# Side-chain swaps in an antibody Fv against a helix-turn-helix protein

Target, a DNA-binding helix-turn-helix protein or one domain of it: MNRFRVRSGALEKIMQERFLSVLELSKISGLSRPSLYSIINEKVSYVRVANCKKLADALEVSVEDIFFIENDDR

Starting antibody Fv: VH: EVQLVESGGGLVQPGRSLRLSCAASGFSISDFVMHWARQVPGKGLEWVSGINPDGSVKEYADSVKGRFAMSRDNAKNSLYLEMNSLRTEDTALYYCAKFASSDYDDEEEDRDVWGQGTTVTVSS VL: DIQMTQSPSSLSASVGDRVTITCRASQSVAILLSWYQQKPGKAPKLLINSASTLQSGVPPWFSGSGSGTDFTLTISSLQPEDFATYYCQQRFYPPYTFGQGTKVEIK

Predicted starting complex, target first:
């Protein structure tokens, strides 16, 4: 299963607690600022597993802290 | 033109309280994380506290947690540090600051801004 | 808390010398490492942000490198105005700890 969705507010909470800007997160994760805004504002349904890993590794948290695997159940 | 000015420092006895103010001019603090730092005379810099733009998140160094309270009044373009239960080791020059974000050349919002500091002396 | 250890604590150097100051973090701070210069009686001045990004108005003989836990500030040719104390600061996770400082003095 390679369909990850952002947990509402999880990334934003980490960024707020660390005073971390989107620009700074972009630099440490390698994700573009537009991609990060899309994730933060939930403009995308799914995030590719490689990008989930980049983000989690950059923040030194687990992927599950920020994302969850979509359940096929409704 | 961009400026931070600290005030409220002075000589106080251990166990007493003091409130520092920081007034910003030339930019609005409303969009920025703001910080306090201090420097003991002849020693290095120590980060003291930070506060996010709407004031909902505040972080403190372990050495001051529980004794110091940071706040902001965005309408007055000002920051405050309420310092309670002061100790002799709190003696320092106190700065307020805005830290630059990465990679923003010449943008006012990306520049570090530091005040000149206000001196707090805690002595018997 | 992330401990920041600078080396050396002080050094003596002549104008024109290459100066290298190191900063080691007790855990990874990615590239969120800043370098400051401070002269007596003055507020700190940001030189380098994000490990290697030279700030506007900073002379080109300053450079920064590193990521993770090991960082270096290099002054490729020391000038008279560069005798000062230098601090690293991590900005990855609060508290935003500074190194203990490196004093660069005239030999």
């Amino acid at each position: 299963m390679n369909r990850f969705r952002v947990r509402s507010g999880a990334l934003e909470k980490i960024m707020q607690e660390r005073f971390l800007s989107v620009l700074e997160l972009s630099k440490i994760s390698g994700l573009s600022r537009p991609s990060l805004y899309s994730i933060i504002n939930e403009k995308v349904s799914y995030v590719r597993v490689a990008n989930c890993k980049k983000l989690a590794d950059a923040l030194e948290v687990s992927v599950e802290d920020i994302f969850f695997i979509e359940n096929d159940d409704r | 033109e961009v400026q931070l000015v600290e005030s409220g420092g002075g000589l106080v006895q251990p166990g007493r309280s003091l409130r520092l103010s920081c007034a910003a001019s030339g930019f609005s603090i409303s969009d920025f994380v703001m910080h306090w730092a201090r420097q003991v005379p002849g020693k290095g810099l120590e980060w003291v506290s930070g506060i996010n733009p709407d004031g909902s998140v505040k972080e403190y160094a372990d050495s001051v947690k529980g004794r110091f309270a940071m706040s902001r009044d965005n309408a007055k373009n000002s920051l405050y540090l309420e310092m309670n239960s002061l100790r002799t080791e709190d003696t320092a020059l106190y700065y307020c600051a805005k830290f630059a974000s990465s990679d923003y050349d010449d943008e006012e919002e990306d520049r570090d801004v530091w005040g000149q500091g206000t001196t707090v002396t805690v002595s018997s | 808390d992330i401990q920041m250890t600078q080396s050396p604590s002080s050094l003596s150097a002549s104008v024109g010398d290459r100066v290298t100051i190191t900063c080691r973090a007790s855990q990874s701070v990615a590239i969120l490492l800043s370098w400051y210069q401070q002269k007596p009686g003055k507020a700190p001045k940001l030189l380098i942000n994000s490990a290697s990004t030279l700030q506007s108005g900073v002379p080109p003989w300053f450079s920064g490198s590193g990521s993770g836990t090991d960082f270096t500030l290099t002054i490729s040719s020391l000038q008279p105005e560069d005798f000062a104390t230098y601090y690293c600061q991590q900005r990855f996770y609060p508290p935003y700890t500074f190194g203990q400082g490196t004093k660069v003095e005239i030999k």

H: and L: mark the binder's heavy and light chains, and target residues have no prefix. Numbering runs sequentially along each chain. All structures and binding effects here come from evaluating computer models, and none is measured.

The site is mostly helical, with connecting loops. In the starting design, the target's loop residue F19 is surrounded by H:V33, H:N52, H:V57, H:E59, L:P94 and L:Y96. CDR-L1 lies against E24, K27 and I28, CDR-L3 also reaches R18, L59 and E60, and CDR-H3 meets L23. Each candidate is built on, and compared with, the best design so far, called the working design.

1. What happens with H:Y104R in CDR-H3 and L:L32K in CDR-L1? The predicted effect is strongly negative. H:Y104 has no consistent target contact, while L:L32 rests against E24 and I28. The candidate has no reliable bound structure. A charge beside nonpolar I28 may be costly, but either swap could be responsible.

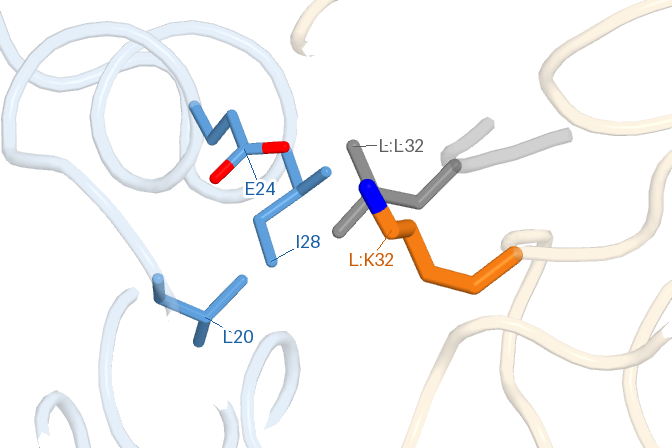
L:L32K near target L20, E24 and I28, with the old side chain gray, the new one orange and target residues blue. In every panel, a dashed line is a polar contact in that particular model; the text counts only contacts that most of the models share.

2. How does L:Y93V in CDR-L3 fare? It is predicted to be harmless, with no gain, and is not kept. Valine lies against R18 as tyrosine does, suggesting that this contact needs no ring. Elsewhere, L:F92 gains contact with A58, H:V57 leaves F19, and L:S28 loses its hydrogen bond to E60.

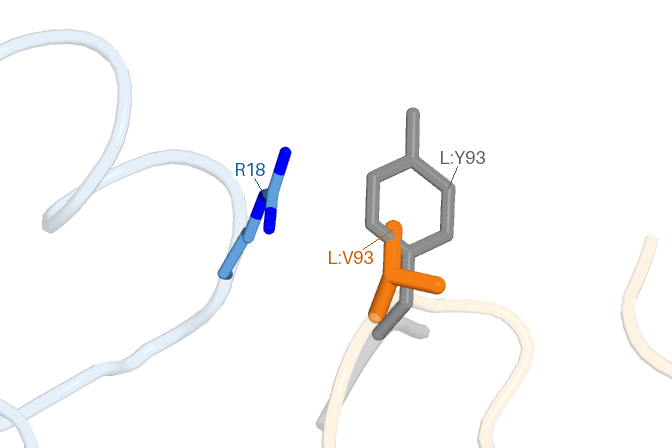
L:Y93V beside target R18.

3. What does L:F92D do in the same loop? The calculation heavily disfavors it. The phenylalanine ring sits against L59 and E60, whereas the aspartate candidate cannot be placed with confidence. Aspartate probably gives up nonpolar contact while bringing a negative charge toward acidic E60.

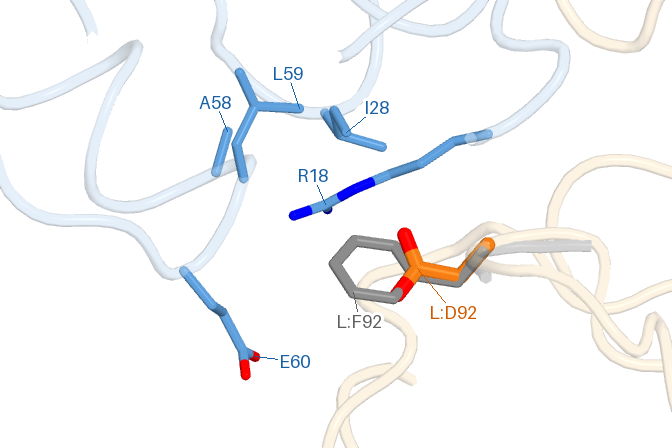
L:F92D laid onto the earlier pose, with target R18, I28, A58, L59 and E60.

4. What comes of H:S102T in CDR-H3? The predicted effect is neutral, so serine stays. Serine contacts L23, while threonine only grazes S21. The extra methyl group appears to find nothing useful to cover.

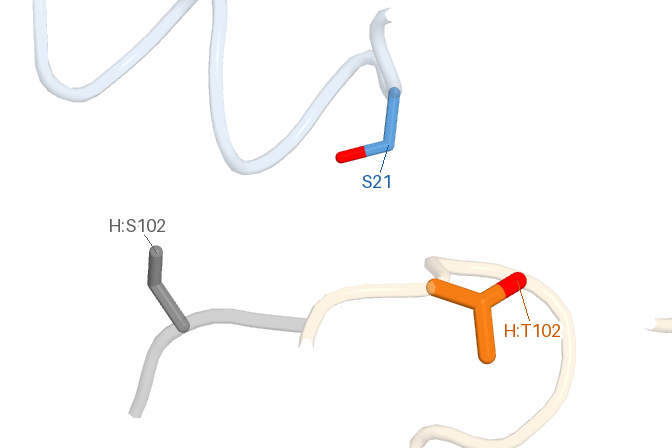
H:S102T near target S21, with the old binder laid onto the new pose.

5. How about H:N52M in CDR-H2 with L:P94D in CDR-L3? The pair is predicted to be very harmful. Both original residues touch F19, and L:P94 also meets R18. No trustworthy pose remains to show new contacts. A longer side chain could crowd F19, and aspartate would put charge beside its ring while removing proline's rigidity, but these effects cannot be separated.

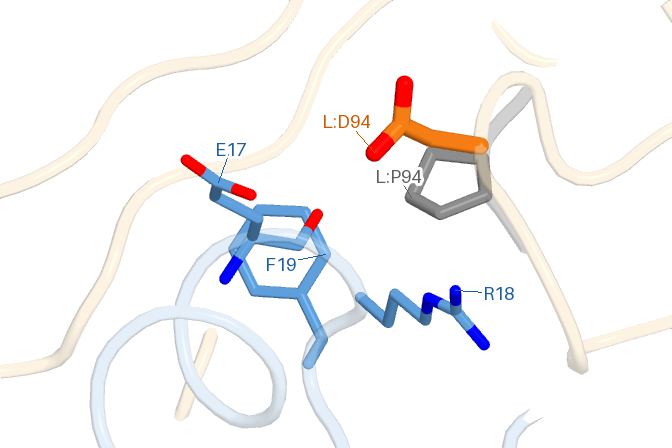
L:P94D with target E17, R18 and F19.

6. What is the effect of L:F92Y in CDR-L3? It is favored by the calculation and enters the working design. The ring keeps its contact with E60, meets I28 in place of L59, and now carries a hydroxyl. A new hydrogen bond reaches the backbone of A58. Tyrosine likely suits this spot because it adds a polar anchor while preserving aromatic packing, which aspartate cannot do.

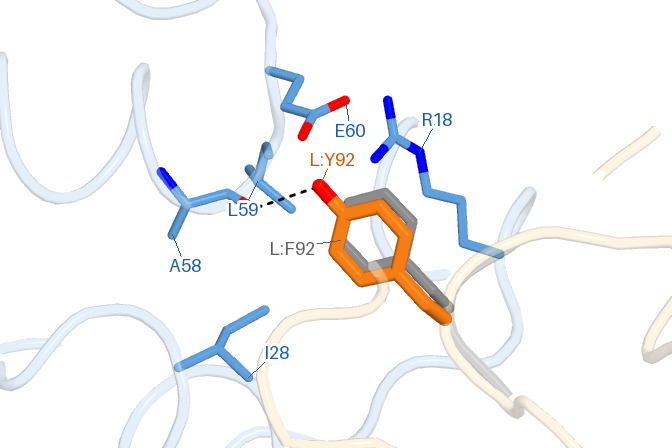
L:F92Y among target R18, I28, A58, L59 and E60.

7. What follows from H:R111V in CDR-H3 plus L:S50T in CDR-L2? The predicted effect is sharply negative, and the pair is dropped. In the working design, L:S50 hydrogen-bonds to K27, and H:R111 makes no lasting target contact. The candidate's placement is too uncertain to show which swap matters.

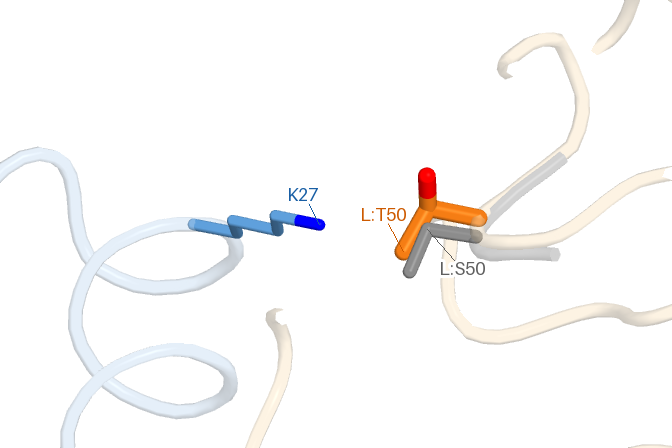
L:S50T laid onto the earlier pose beside target K27.

8. What do H:E107D and H:E109H do together in CDR-H3? The calculation is indifferent, and neither is kept. Neither glutamate steadily engages the target. Afterward, H:D107 just brushes L23 and H:H109 still has no regular partner, which may explain why the changes in length and charge matter little.

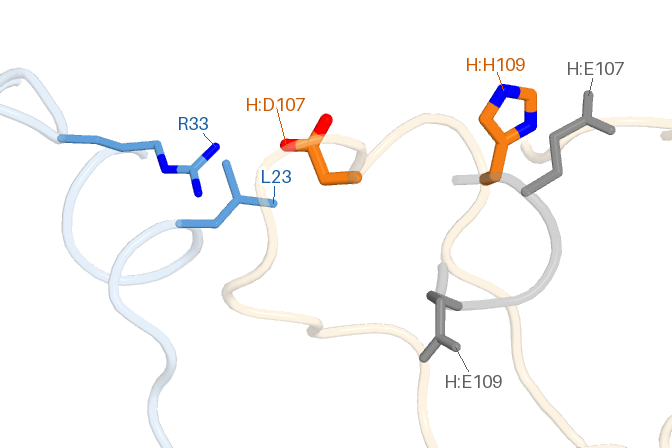
H:E107D and H:E109H with target L23 and R33, the old binder laid onto the new pose.

9. How do L:P94D and L:Y96W fare in CDR-L3? They are strongly disfavored by the calculation. Proline's contact with R18 gives way to a glancing contact between aspartate and E17, which is also acidic. Tryptophan still meets F19 but lacks tyrosine's hydrogen bond to the R18 backbone. L:P94D is a suspect because it also appears in candidate 5, though it is not tested alone.

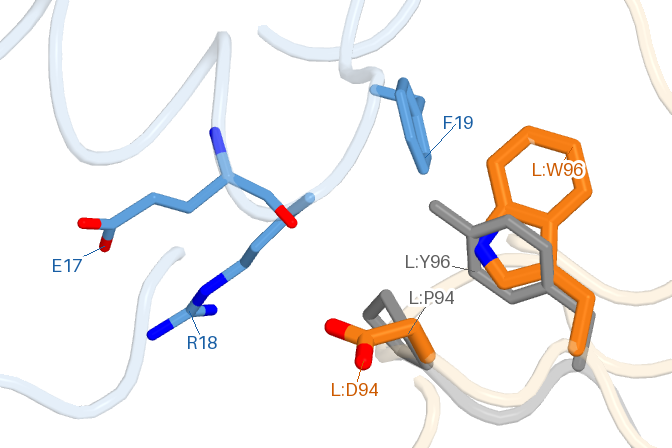
L:P94D and L:Y96W with target E17, R18 and F19.

10. What does H:R111V do by itself? It is predicted to be very harmful. The arginine has no steady target partner, yet with valine the complex cannot be modelled confidently. Contacts do not explain this; perhaps arginine supports the shape of the acidic CDR-H3 loop. This swap alone could account for candidate 7.

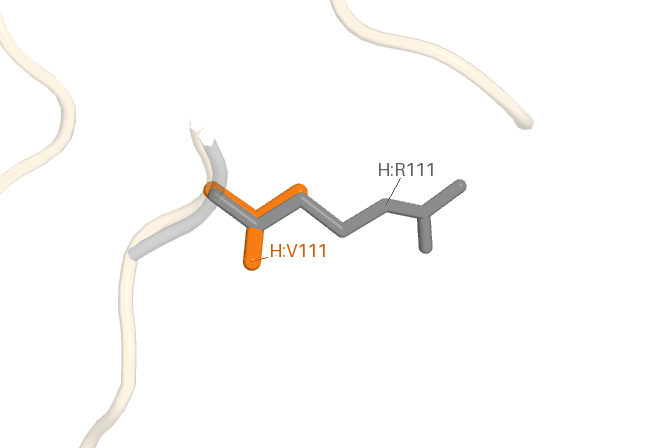
H:R111V laid onto the earlier pose, with no target residue close enough to draw.

11. What happens when H:S101Y in CDR-H3 joins L:S50T in CDR-L2? The predicted effect is positive, and both carry forward. H:S101 has no consistent contact, but tyrosine spreads over L23, E24 and K27 and makes a backbone hydrogen bond with S21. L:T50 rests against K27 where serine hydrogen-bonds to it, and L:Y92 loses contact with I28. The ring's added coverage is a plausible source of the gain, although neither swap is isolated.

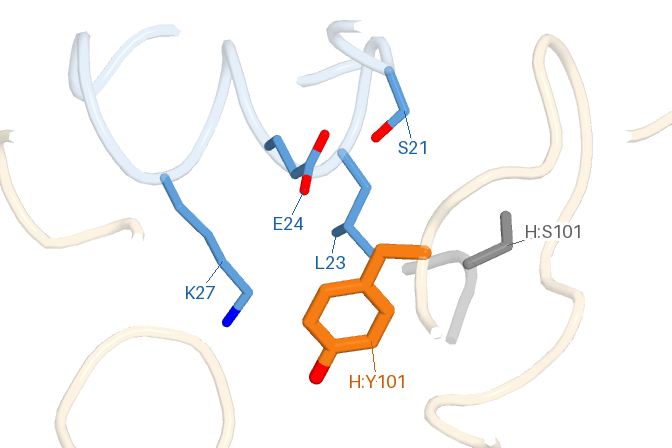
H:S101Y with target S21, L23, E24 and K27.

12. What about L:L32I in CDR-L1 with L:Y93G in CDR-L3? The calculation disfavors them by a wide margin. Leucine contacts E24 and I28, tyrosine contacts R18, and their replacements yield no dependable pose. Isoleucine branches closer to the backbone and may fit poorly. Glycine, unlike the tolerated valine, offers R18 no side chain and may loosen the loop. Either could explain the loss.

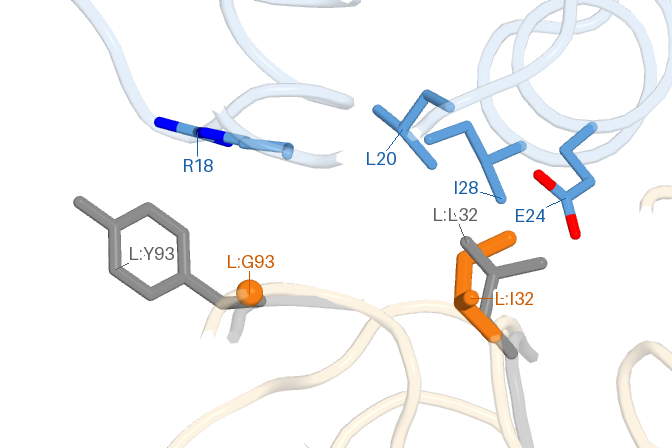
L:L32I and L:Y93G with target R18, L20, E24 and I28.

13. How does H:Y104S in CDR-H3 turn out? Its predicted effect is negative, so tyrosine stays. The ring lightly touches V22, Y37 and I40, whereas serine holds no steady contact. H:Y101 also loses its backbone hydrogen bond with S21, suggesting that the large side chain helps position the loop.

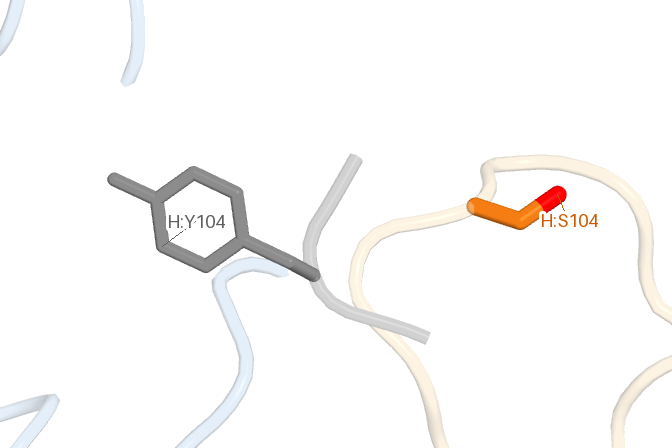
H:Y104S with the old binder laid onto the new pose and no target residue near enough to draw.

14. What results from L:Y96H in CDR-L3? It is predicted to be helpful and joins the working design. Histidine keeps the contact with F19 but gives up the hydrogen bond to the R18 backbone, while L:Y92 regains I28. That bond thus appears dispensable, and a smaller ring may let the loop settle more comfortably.

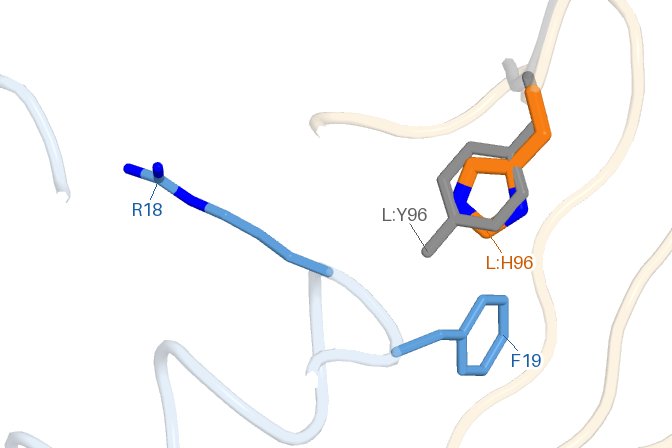
L:Y96H beside target R18 and F19.

15. What does H:G50L do in CDR-H2? The predicted effect is strongly negative, and glycine is retained. Glycine just reaches F19, and the leucine candidate has no convincing placement. There is probably too little room beside the target's ring for a bulky side chain.

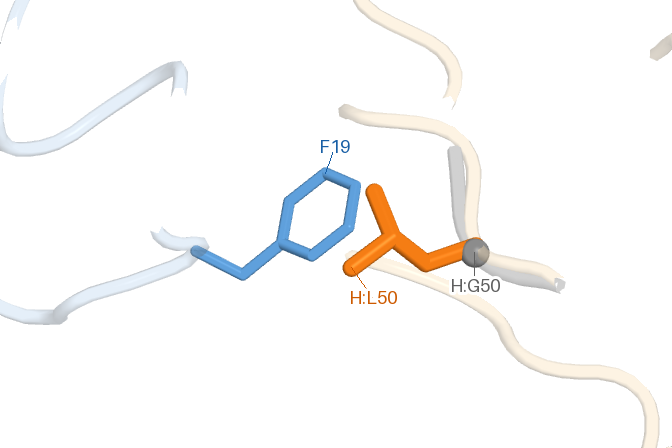
H:G50L laid onto the earlier pose beside target F19.

The best design overall is candidate 14, carrying H:S101Y, L:S50T, L:F92Y and L:Y96H. The calculation strongly favors it over the start, and its interface is modelled with confidence.

Final design: VH: EVQLVESGGGLVQPGRSLRLSCAASGFSISDFVMHWARQVPGKGLEWVSGINPDGSVKEYADSVKGRFAMSRDNAKNSLYLEMNSLRTEDTALYYCAKFAYSDYDDEEEDRDVWGQGTTVTVSS VL: DIQMTQSPSSLSASVGDRVTITCRASQSVAILLSWYQQKPGKAPKLLINTASTLQSGVPPWFSGSGSGTDFTLTISSLQPEDFATYYCQQRYYPPHTFGQGTKVEIK

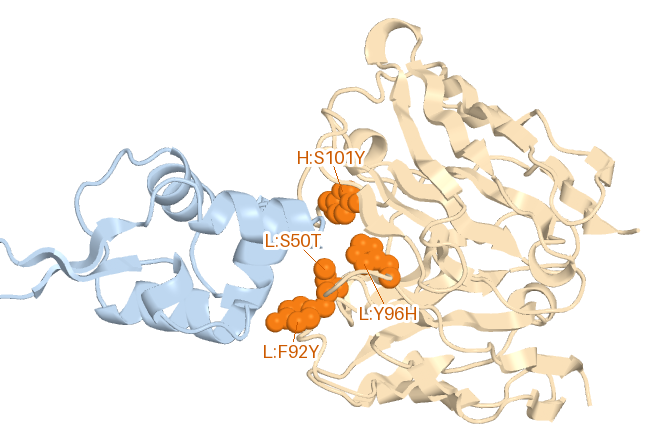
The final complex, with the target pale blue, the binder pale orange and side chains that differ from the start as orange spheres.

Against this target, the predictions favor a close enclosure of F19 by H:V33, H:N52, H:V57, H:E59, L:P94 and a compact ring at L:H96. They also favor an aromatic side chain that can hydrogen-bond, L:Y92, spanning I28, E60 and the A58 backbone. The helix bearing E24, K27 and I28 is covered by nonpolar L:A30, L:I31 and L:L32, together with H:Y101 and L:T50, which are favored as a pair. R18 accepts tyrosine or valine at L:93. In CDR-H3, the predictions support keeping H:Y104, which meets R33 in the final model, and H:R111, despite its lack of steady contact.

The clearest things to avoid are bulk at H:50, aspartate at L:92, valine at H:111 and shrinking H:104 to serine. Charge at L:32 or L:94 and glycine at L:93 also look risky, though that evidence comes only from paired swaps.